# A helical minibinder against wcw_1424

The target is wcw_1424, a bacterial nucleoid-associated protein, or possibly one domain of it. The binder is a helical miniprotein of 90 residues.

Target sequence: MGKGFQKKKKQARQMQEQFAQLQEQMQNVEAEGQAGNGLVTIKLNGDFEIKSLRIKPDCVDPDDVEGLETLIKAAHKDAMENVRKTMPSMGGGMPDLGSLGFGF

Starting binder: HNAAAQTVIKLLQPVIEKFGLSPELIDIVRGNSDEFDEAVEKKAIKAINKIVRKVEKKLASGEDEDAVKKSANRKLRLAIYVALAAPKLA

Folding the sequences together gives this model.
């Protein structure tokens, strides 16, 4: 193998390590969302995992489960939007694979 | 302006007066008036009318008036917030 092949192999390995570090950093990002003036709050991380869910008793009604489900979905959507607002400063998203030299 | 929010307020005012409900319900609609569009208005009116029909039935059947009012205030407050949230999910 020539020197050019070994250099490209090293660059590919370095790029894979950079992606792994970025994914770890995304798990440390957190944001909250809410619905119903705080009746439901949800915290998500950068991987969009639910870190916490809080439901105030005032919105728990056995005769209106659908209403609670709506508020939970709305709080989740708000949390998703807030995570995204936090993430744009984390390096500008996924690199263009062609510019990284992976041979696409 | 916020014609959709005013329509909901016009529905709520006689309901609050007739059943002795909390004026807080009006304040919630006013505080969220910028969020009211035609979809929110339609959902709110439908939910409010459904709750009012249940209140009338419960009072006619002799259920405790204070318990019915407390439940109605809670259900109407929730209905307003649900109506504000539901069209955004579609």
């Amino acid at each position: 193998m020539g020197k050019g092949f070994q250099k490209k192999k090293k660059q590919a390995r370095q790029m894979q390590e950079q992606f792994a570090q970025l994914q770890e950093q995304m798990q440390n990002v957190e944001a909250e969302g809410q619905a119903g003036n705080g009746l439901v709050t949800i915290k998500l991380n950068g991987d969009f995992e639910i870190k916490s869910l809080r439901i105030k008793p005032d919105c728990v009604d056995p005769d209106d489960v659908e209403g609670l489900e709506t508020l939970i979905k709305a709080a989740h959507k708000d949390a998703m939007e807030n995570v995204r607002k936090t993430m744009p400063s984390m390096g500008g998203g996924m690199p263009d694979l062609g510019s990284l030299g992976f041979g696409f | 302006h916020n014609a959709a929010a005013q329509t909901v307020i016009k529905l709520l005012q006689p309901v609050i007066e007739k059943f002795g409900l909390s004026p807080e319900l009006i304040d919630i609609v006013r505080g969220n008036s910028d969020e009211f569009d035609e979809a929110v208005e339609k959902k709110a009116i439908k939910a409010i009318n459904k709750i009012v029909r249940k209140v009338e039935k419960k009072l006619a059947s002799g259920e405790d008036e204070d318990a019915v009012k407390k439940s109605a205030n809670r259900k109407l407050r929730l209905a307003i917030y649900v109506a504000l949230a539901a069209p955004k999910l579609a």

The target's site has an acidic edge formed by Asp58, Asp61 and Asp63, with Cys59 among them. Gly36, Asn37 and Leu39 form a neighboring patch, and a helix contributes Gly67, Thr70, Leu71, Lys73, Ala74 and Lys77. The binder meets this surface with its helix 4. Every structure and outcome here comes from computational prediction, and none has been tested experimentally.

Each variant makes one change to the incumbent, the best design so far, and is compared with it.

## The middle and tip of helix 4

L78Y puts tyrosine in place of the binder's Leu78, which rests against the target's Cys59. The variant scores far below the starting design, and the prediction no longer settles on a reliable placement of the binder. The ring is probably too bulky for this spot in the middle of the contact face.

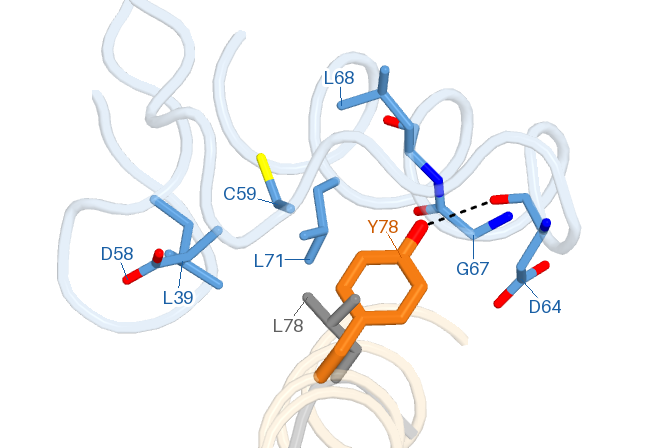
L78Y near the target's Asp58, Cys59 and Leu71, with the old side chain gray, the new one orange and target residues blue. These views use one predicted model apiece and draw its polar contacts as dashes; the description keeps to bonds found in a majority of the models.

Near the binder's C-terminus, Leu89 lies against the target's Thr70, Lys73, Ala74 and Lys77. With L89Y, computed binding goes down. Tyrosine touches only Lys73, and farther along the interface the binder's Arg77 loses its salt bridge to the target's Asp58. A flat ring seems to fit this stretch of helix less well than a branched aliphatic side chain.

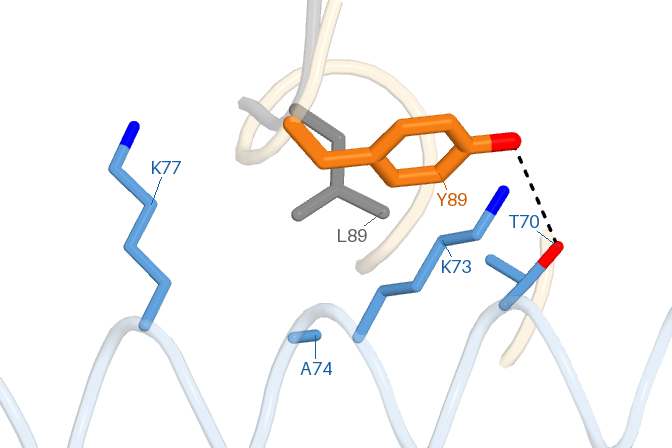
L89Y beside the target's Thr70, Lys73, Ala74 and Lys77.

L78N replaces the leucine on the target's Cys59 with a polar residue of similar size. This variant is predicted to bind more tightly and becomes the incumbent. Asn78 keeps the Cys59 contact, while the binder's Arg77 gains a hydrogen bond to the backbone of the target's Asp58. Taken with the tyrosine result, this suggests that the position needs a compact side chain, and that an amide suits the acidic edge better than a hydrocarbon does.

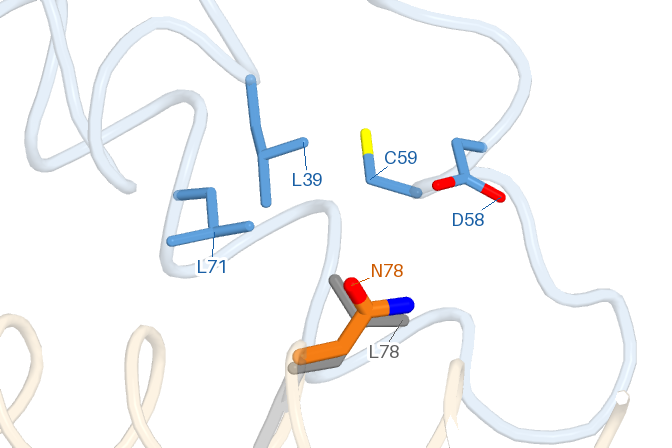
L78N with the target's Leu39, Asp58, Cys59 and Leu71.

The binder's Lys88 makes a backbone hydrogen bond to the target's Lys77, and K88A trims its side chain to a methyl group. The variant scores below the incumbent. The hydrogen bond survives, so the contacts do not explain the drop. The lysine's length or charge may contribute indirectly.

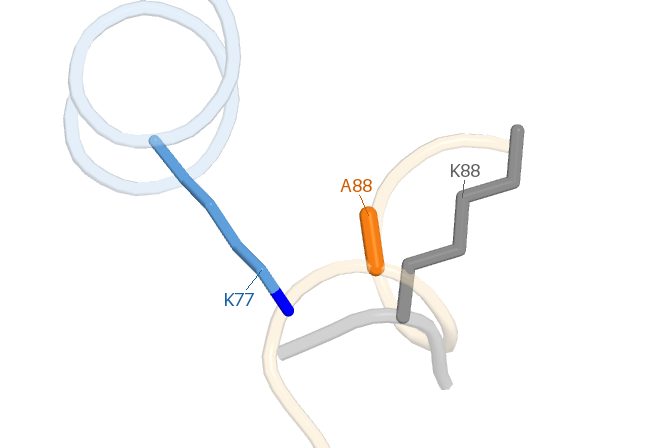
K88A next to the target's Lys77.

## Helix 3 and the C-terminal turn

K46R exchanges one basic residue for another in the binder's helix 3, where Lys46 has no lasting contact with the target. Computed binding holds about level. The arginine makes no regular contact either, and Lys46 stays.

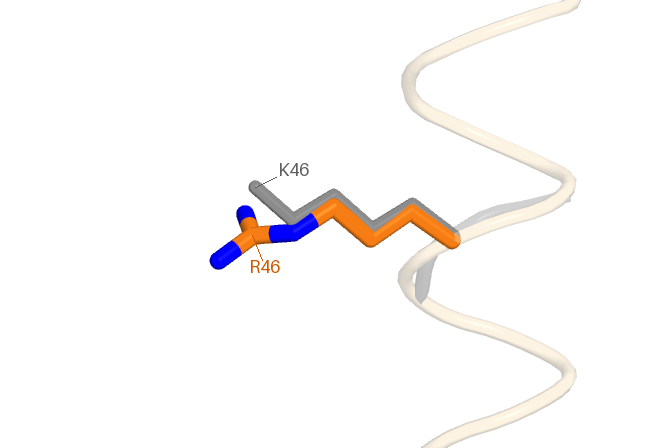
K46R, with no target residue near enough to show.

K88R returns to the binder lysine that makes a backbone hydrogen bond with the target's Lys77. The variant scores about the same as the incumbent and is not adopted. The bond is again preserved. Since arginine can stand in where alanine cannot, a long or positively charged side chain appears useful here.

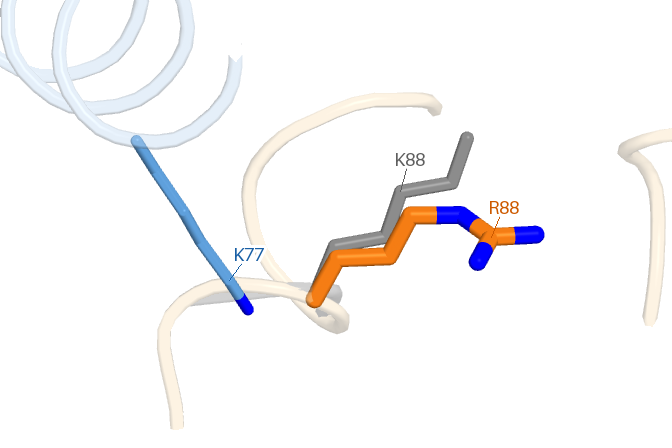
K88R next to the target's Lys77.

P87G changes a proline near the end of the binder's helix 4 that does not consistently touch the target. Computed binding goes up, and the variant, carrying both L78N and P87G, becomes the incumbent. Gly87 makes no steady contact itself, but its neighbors shift. The binder's Tyr81 now reaches the target's Leu39 and its Ala85 meets the target's Leu71, while Leu89 gives up the target's Thr70. Proline restricts the backbone and lacks an amide hydrogen, so removing it plausibly lets the helix end settle against the two target leucines.

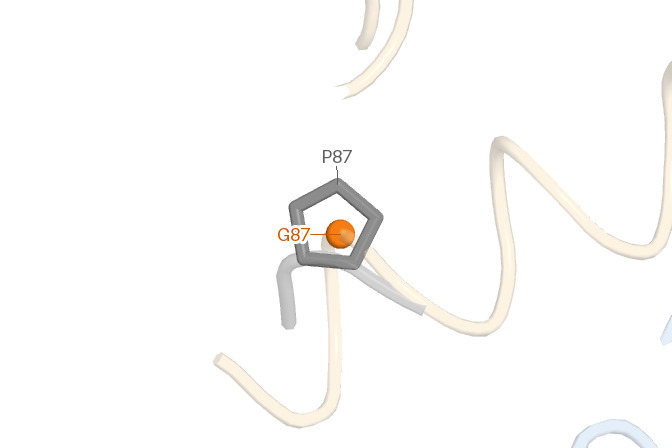
P87G, with no target residue within drawing range.

## Helices 2 and 3

N32D adds a negative charge in the binder's helix 2, at an asparagine that stays clear of the target. Predicted binding is essentially unchanged. The aspartate also stays clear, probably too distant for its charge to matter.

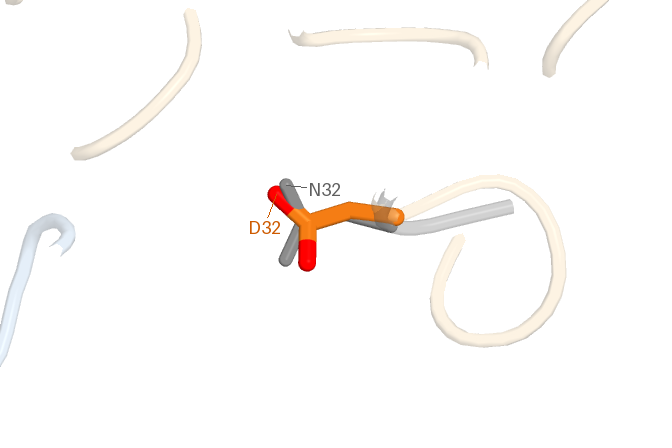
N32D, with no target residue nearby.

In helix 3, E38D shortens the binder's Glu38, which has no regular partner on the target. The variant scores level with the incumbent. Asp38 keeps the same charge and likewise finds no partner.

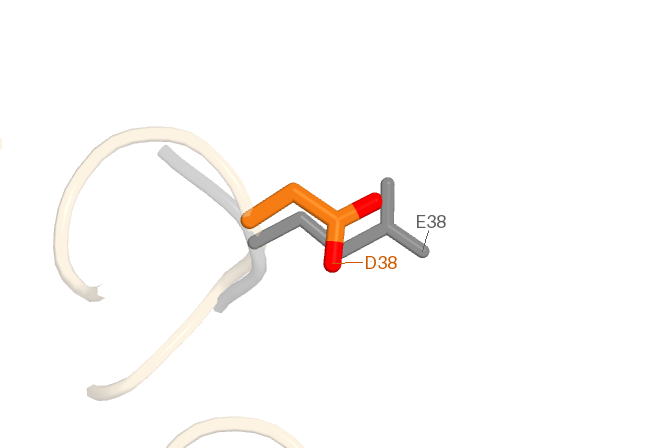
E38D, shown without target residues because none is close.

K58S removes a positive charge from the same binder helix, at a lysine outside the interface. Computed binding hardly moves. Serine makes no steady contact, and the lost charge was apparently contributing little.

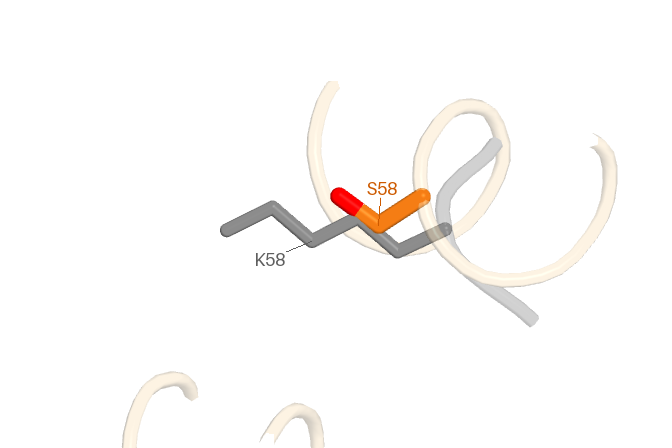
K58S, with no target residue close enough to draw.

The binder's Lys42, also in helix 3 and also without a stable target contact, becomes arginine in K42R. This variant is predicted to bind about as tightly as the incumbent. Arg42 does not engage the target, as might be expected of a conservative swap away from the site. None of these four changes is carried forward.

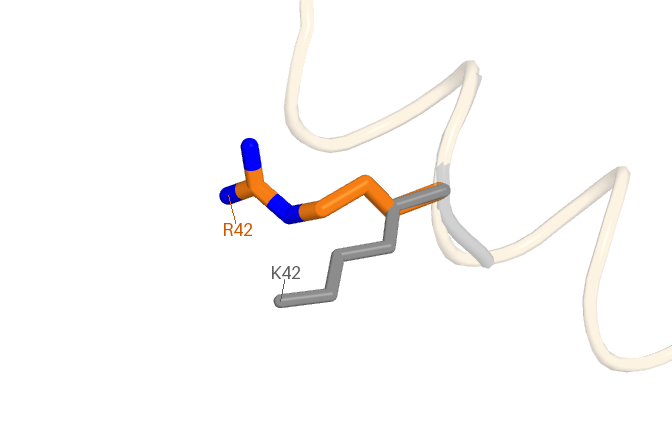
K42R, with no target residue in its vicinity.

## The contact face and its surroundings

In the incumbent, the binder's Leu89 sits against the target's Lys73, Ala74 and Lys77. L89Q substitutes a polar amide, and computed binding goes down sharply. Gln89 retains only Lys73, and the binder's Ala85 parts from the target's Leu71. The methyl of Ala74 and the hydrocarbon stems of the two lysines probably form a nonpolar cradle that leucine fills and glutamine does not.

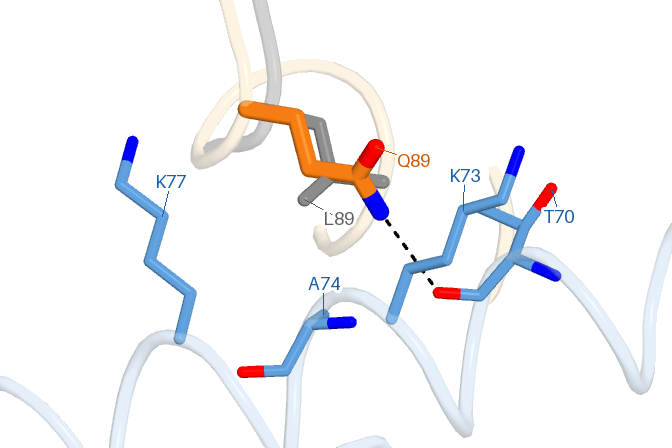
L89Q against the target's Thr70, Lys73, Ala74 and Lys77.

E24A removes an acidic side chain from the binder's helix 2, where Glu24 makes no persistent target contact. The variant scores on a par with the incumbent, which stays. Ala24 is equally uninvolved. The binder's Tyr81 loses its contact with the target's Leu39, which suggests that this one contact is not decisive by itself.

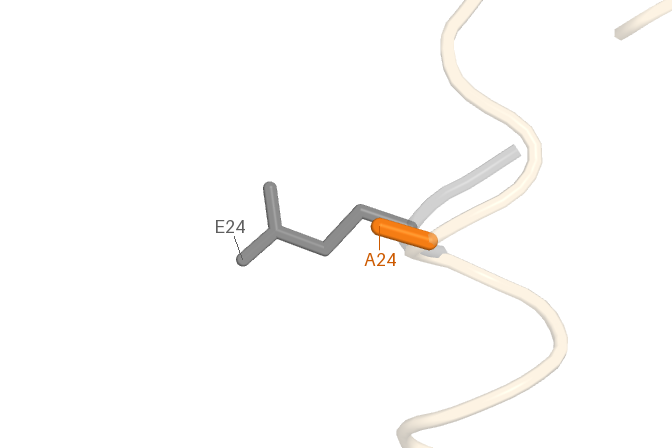
E24A, with no target residue near enough to appear.

The binder's Tyr81 covers the target's Gly36, Asn37 and Leu39, and Y81W enlarges its ring. Computed binding stays about where it was, so tyrosine is retained. Tryptophan touches the same three residues. Glycine leaves the target's backbone exposed, and either flat ring can probably lie across it.

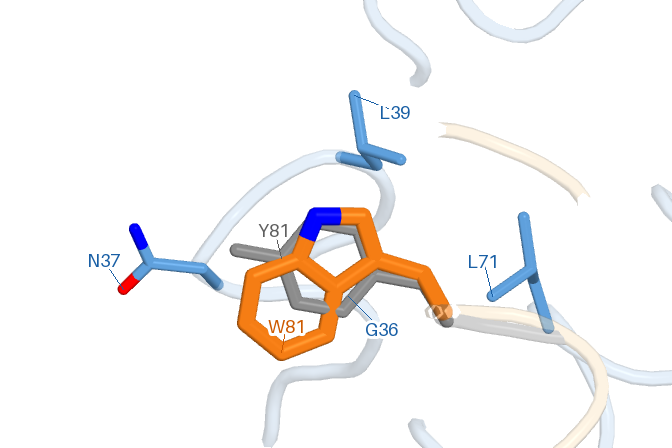
Y81W with the target's Gly36, Asn37, Leu39 and Leu71.

At the acidic edge, the binder's Lys75 forms a salt bridge with the target's Asp61. K75R scores much like the incumbent and is not kept. Arginine forms the same bridge, so the aspartate seems to accept either positively charged group.

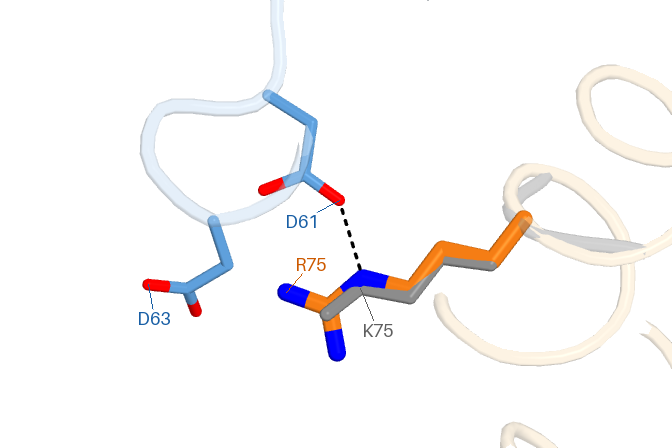
K75R beside the target's Asp61 and Asp63.

Y81V places a short, branched side chain where the binder's tyrosine spans the target's Gly36, Asn37 and Leu39. The variant is predicted to bind far more weakly. Valine reaches only Gly36, and although the binder's Arg77 now touches the target's Leu39, this does not compensate. Since tyrosine and tryptophan both serve, the patch likely needs a broad aromatic surface. Valine's poor helix-forming tendency may add to the cost.

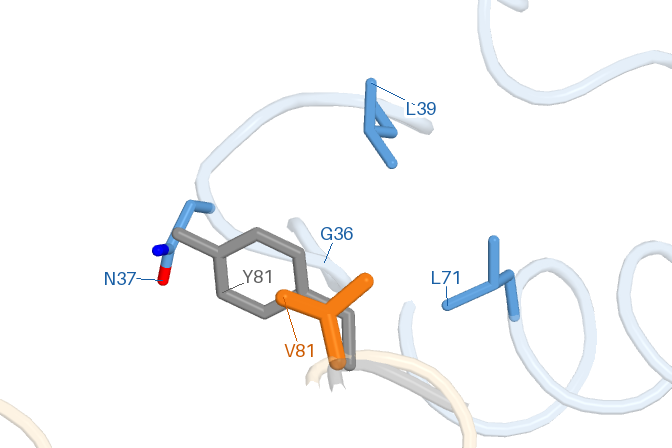
Y81V with the target's Gly36, Asn37, Leu39 and Leu71.

L89R brings a positive charge to the binder position where leucine meets the target's Lys73, Ala74 and Lys77. The variant scores far below the incumbent. Arg89 touches only Lys73, bringing two like charges together, and the binder's Ala85 again loses the target's Leu71. Repulsion may contribute, but neutral glutamine and tyrosine also lose Ala74 and Lys77, so the common cause is probably the loss of leucine's nonpolar fit.

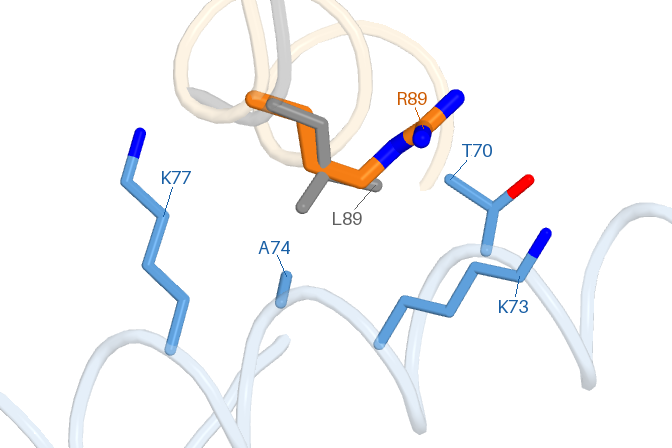
L89R among the target's Thr70, Lys73, Ala74 and Lys77.

## The whole interface

The best design carries L78N and P87G. It is predicted to bind far more tightly than the starting design, with a confidently modelled interface.

Final binder: HNAAAQTVIKLLQPVIEKFGLSPELIDIVRGNSDEFDEAVEKKAIKAINKIVRKVEKKLASGEDEDAVKKSANRKLRNAIYVALAAGKLA

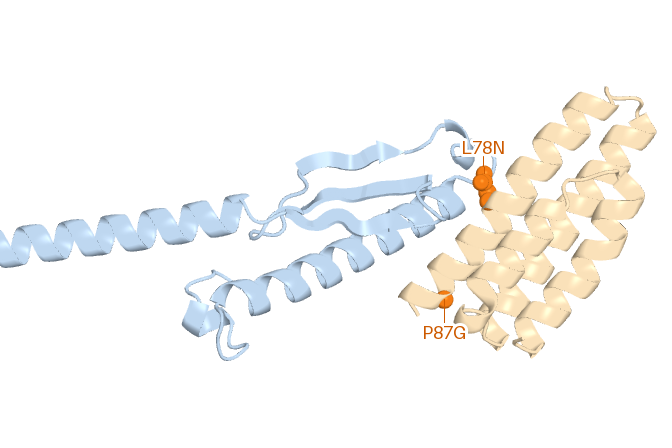
The final complex, with the target pale blue, the binder pale orange and the side chains that differ from the start as orange spheres.

The predictions favor a binder that presents helix 4 with matching chemistry along its length. At the target's acidic edge they favor basic residues: Arg74 and Arg77 against the target's Asp58, and lysine or arginine at 75 for its Asp61. Binder position 78 does best with a compact, polar asparagine, which in the final model touches the target's Cys59 and hydrogen-bonds to the backbone of its Asp58.

Farther along, the binder needs a large aromatic residue at 81 over the target's Gly36, Asn37 and Leu39. The binder's Val82 lies on the target's Gly67, Thr70 and Leu71, and its Ala85 also meets Leu71, though neither position was varied. At the binder's tip, the predictions favor glycine over proline at 87, a long basic residue at 88, and leucine at 89 against the target's Lys73, Ala74 and Lys77.

They argue against a bulky ring at 78, a short side chain at 81 or 88, and a polar, charged or aromatic replacement at 89. The changes tried in helices 2 and 3 make little computed difference.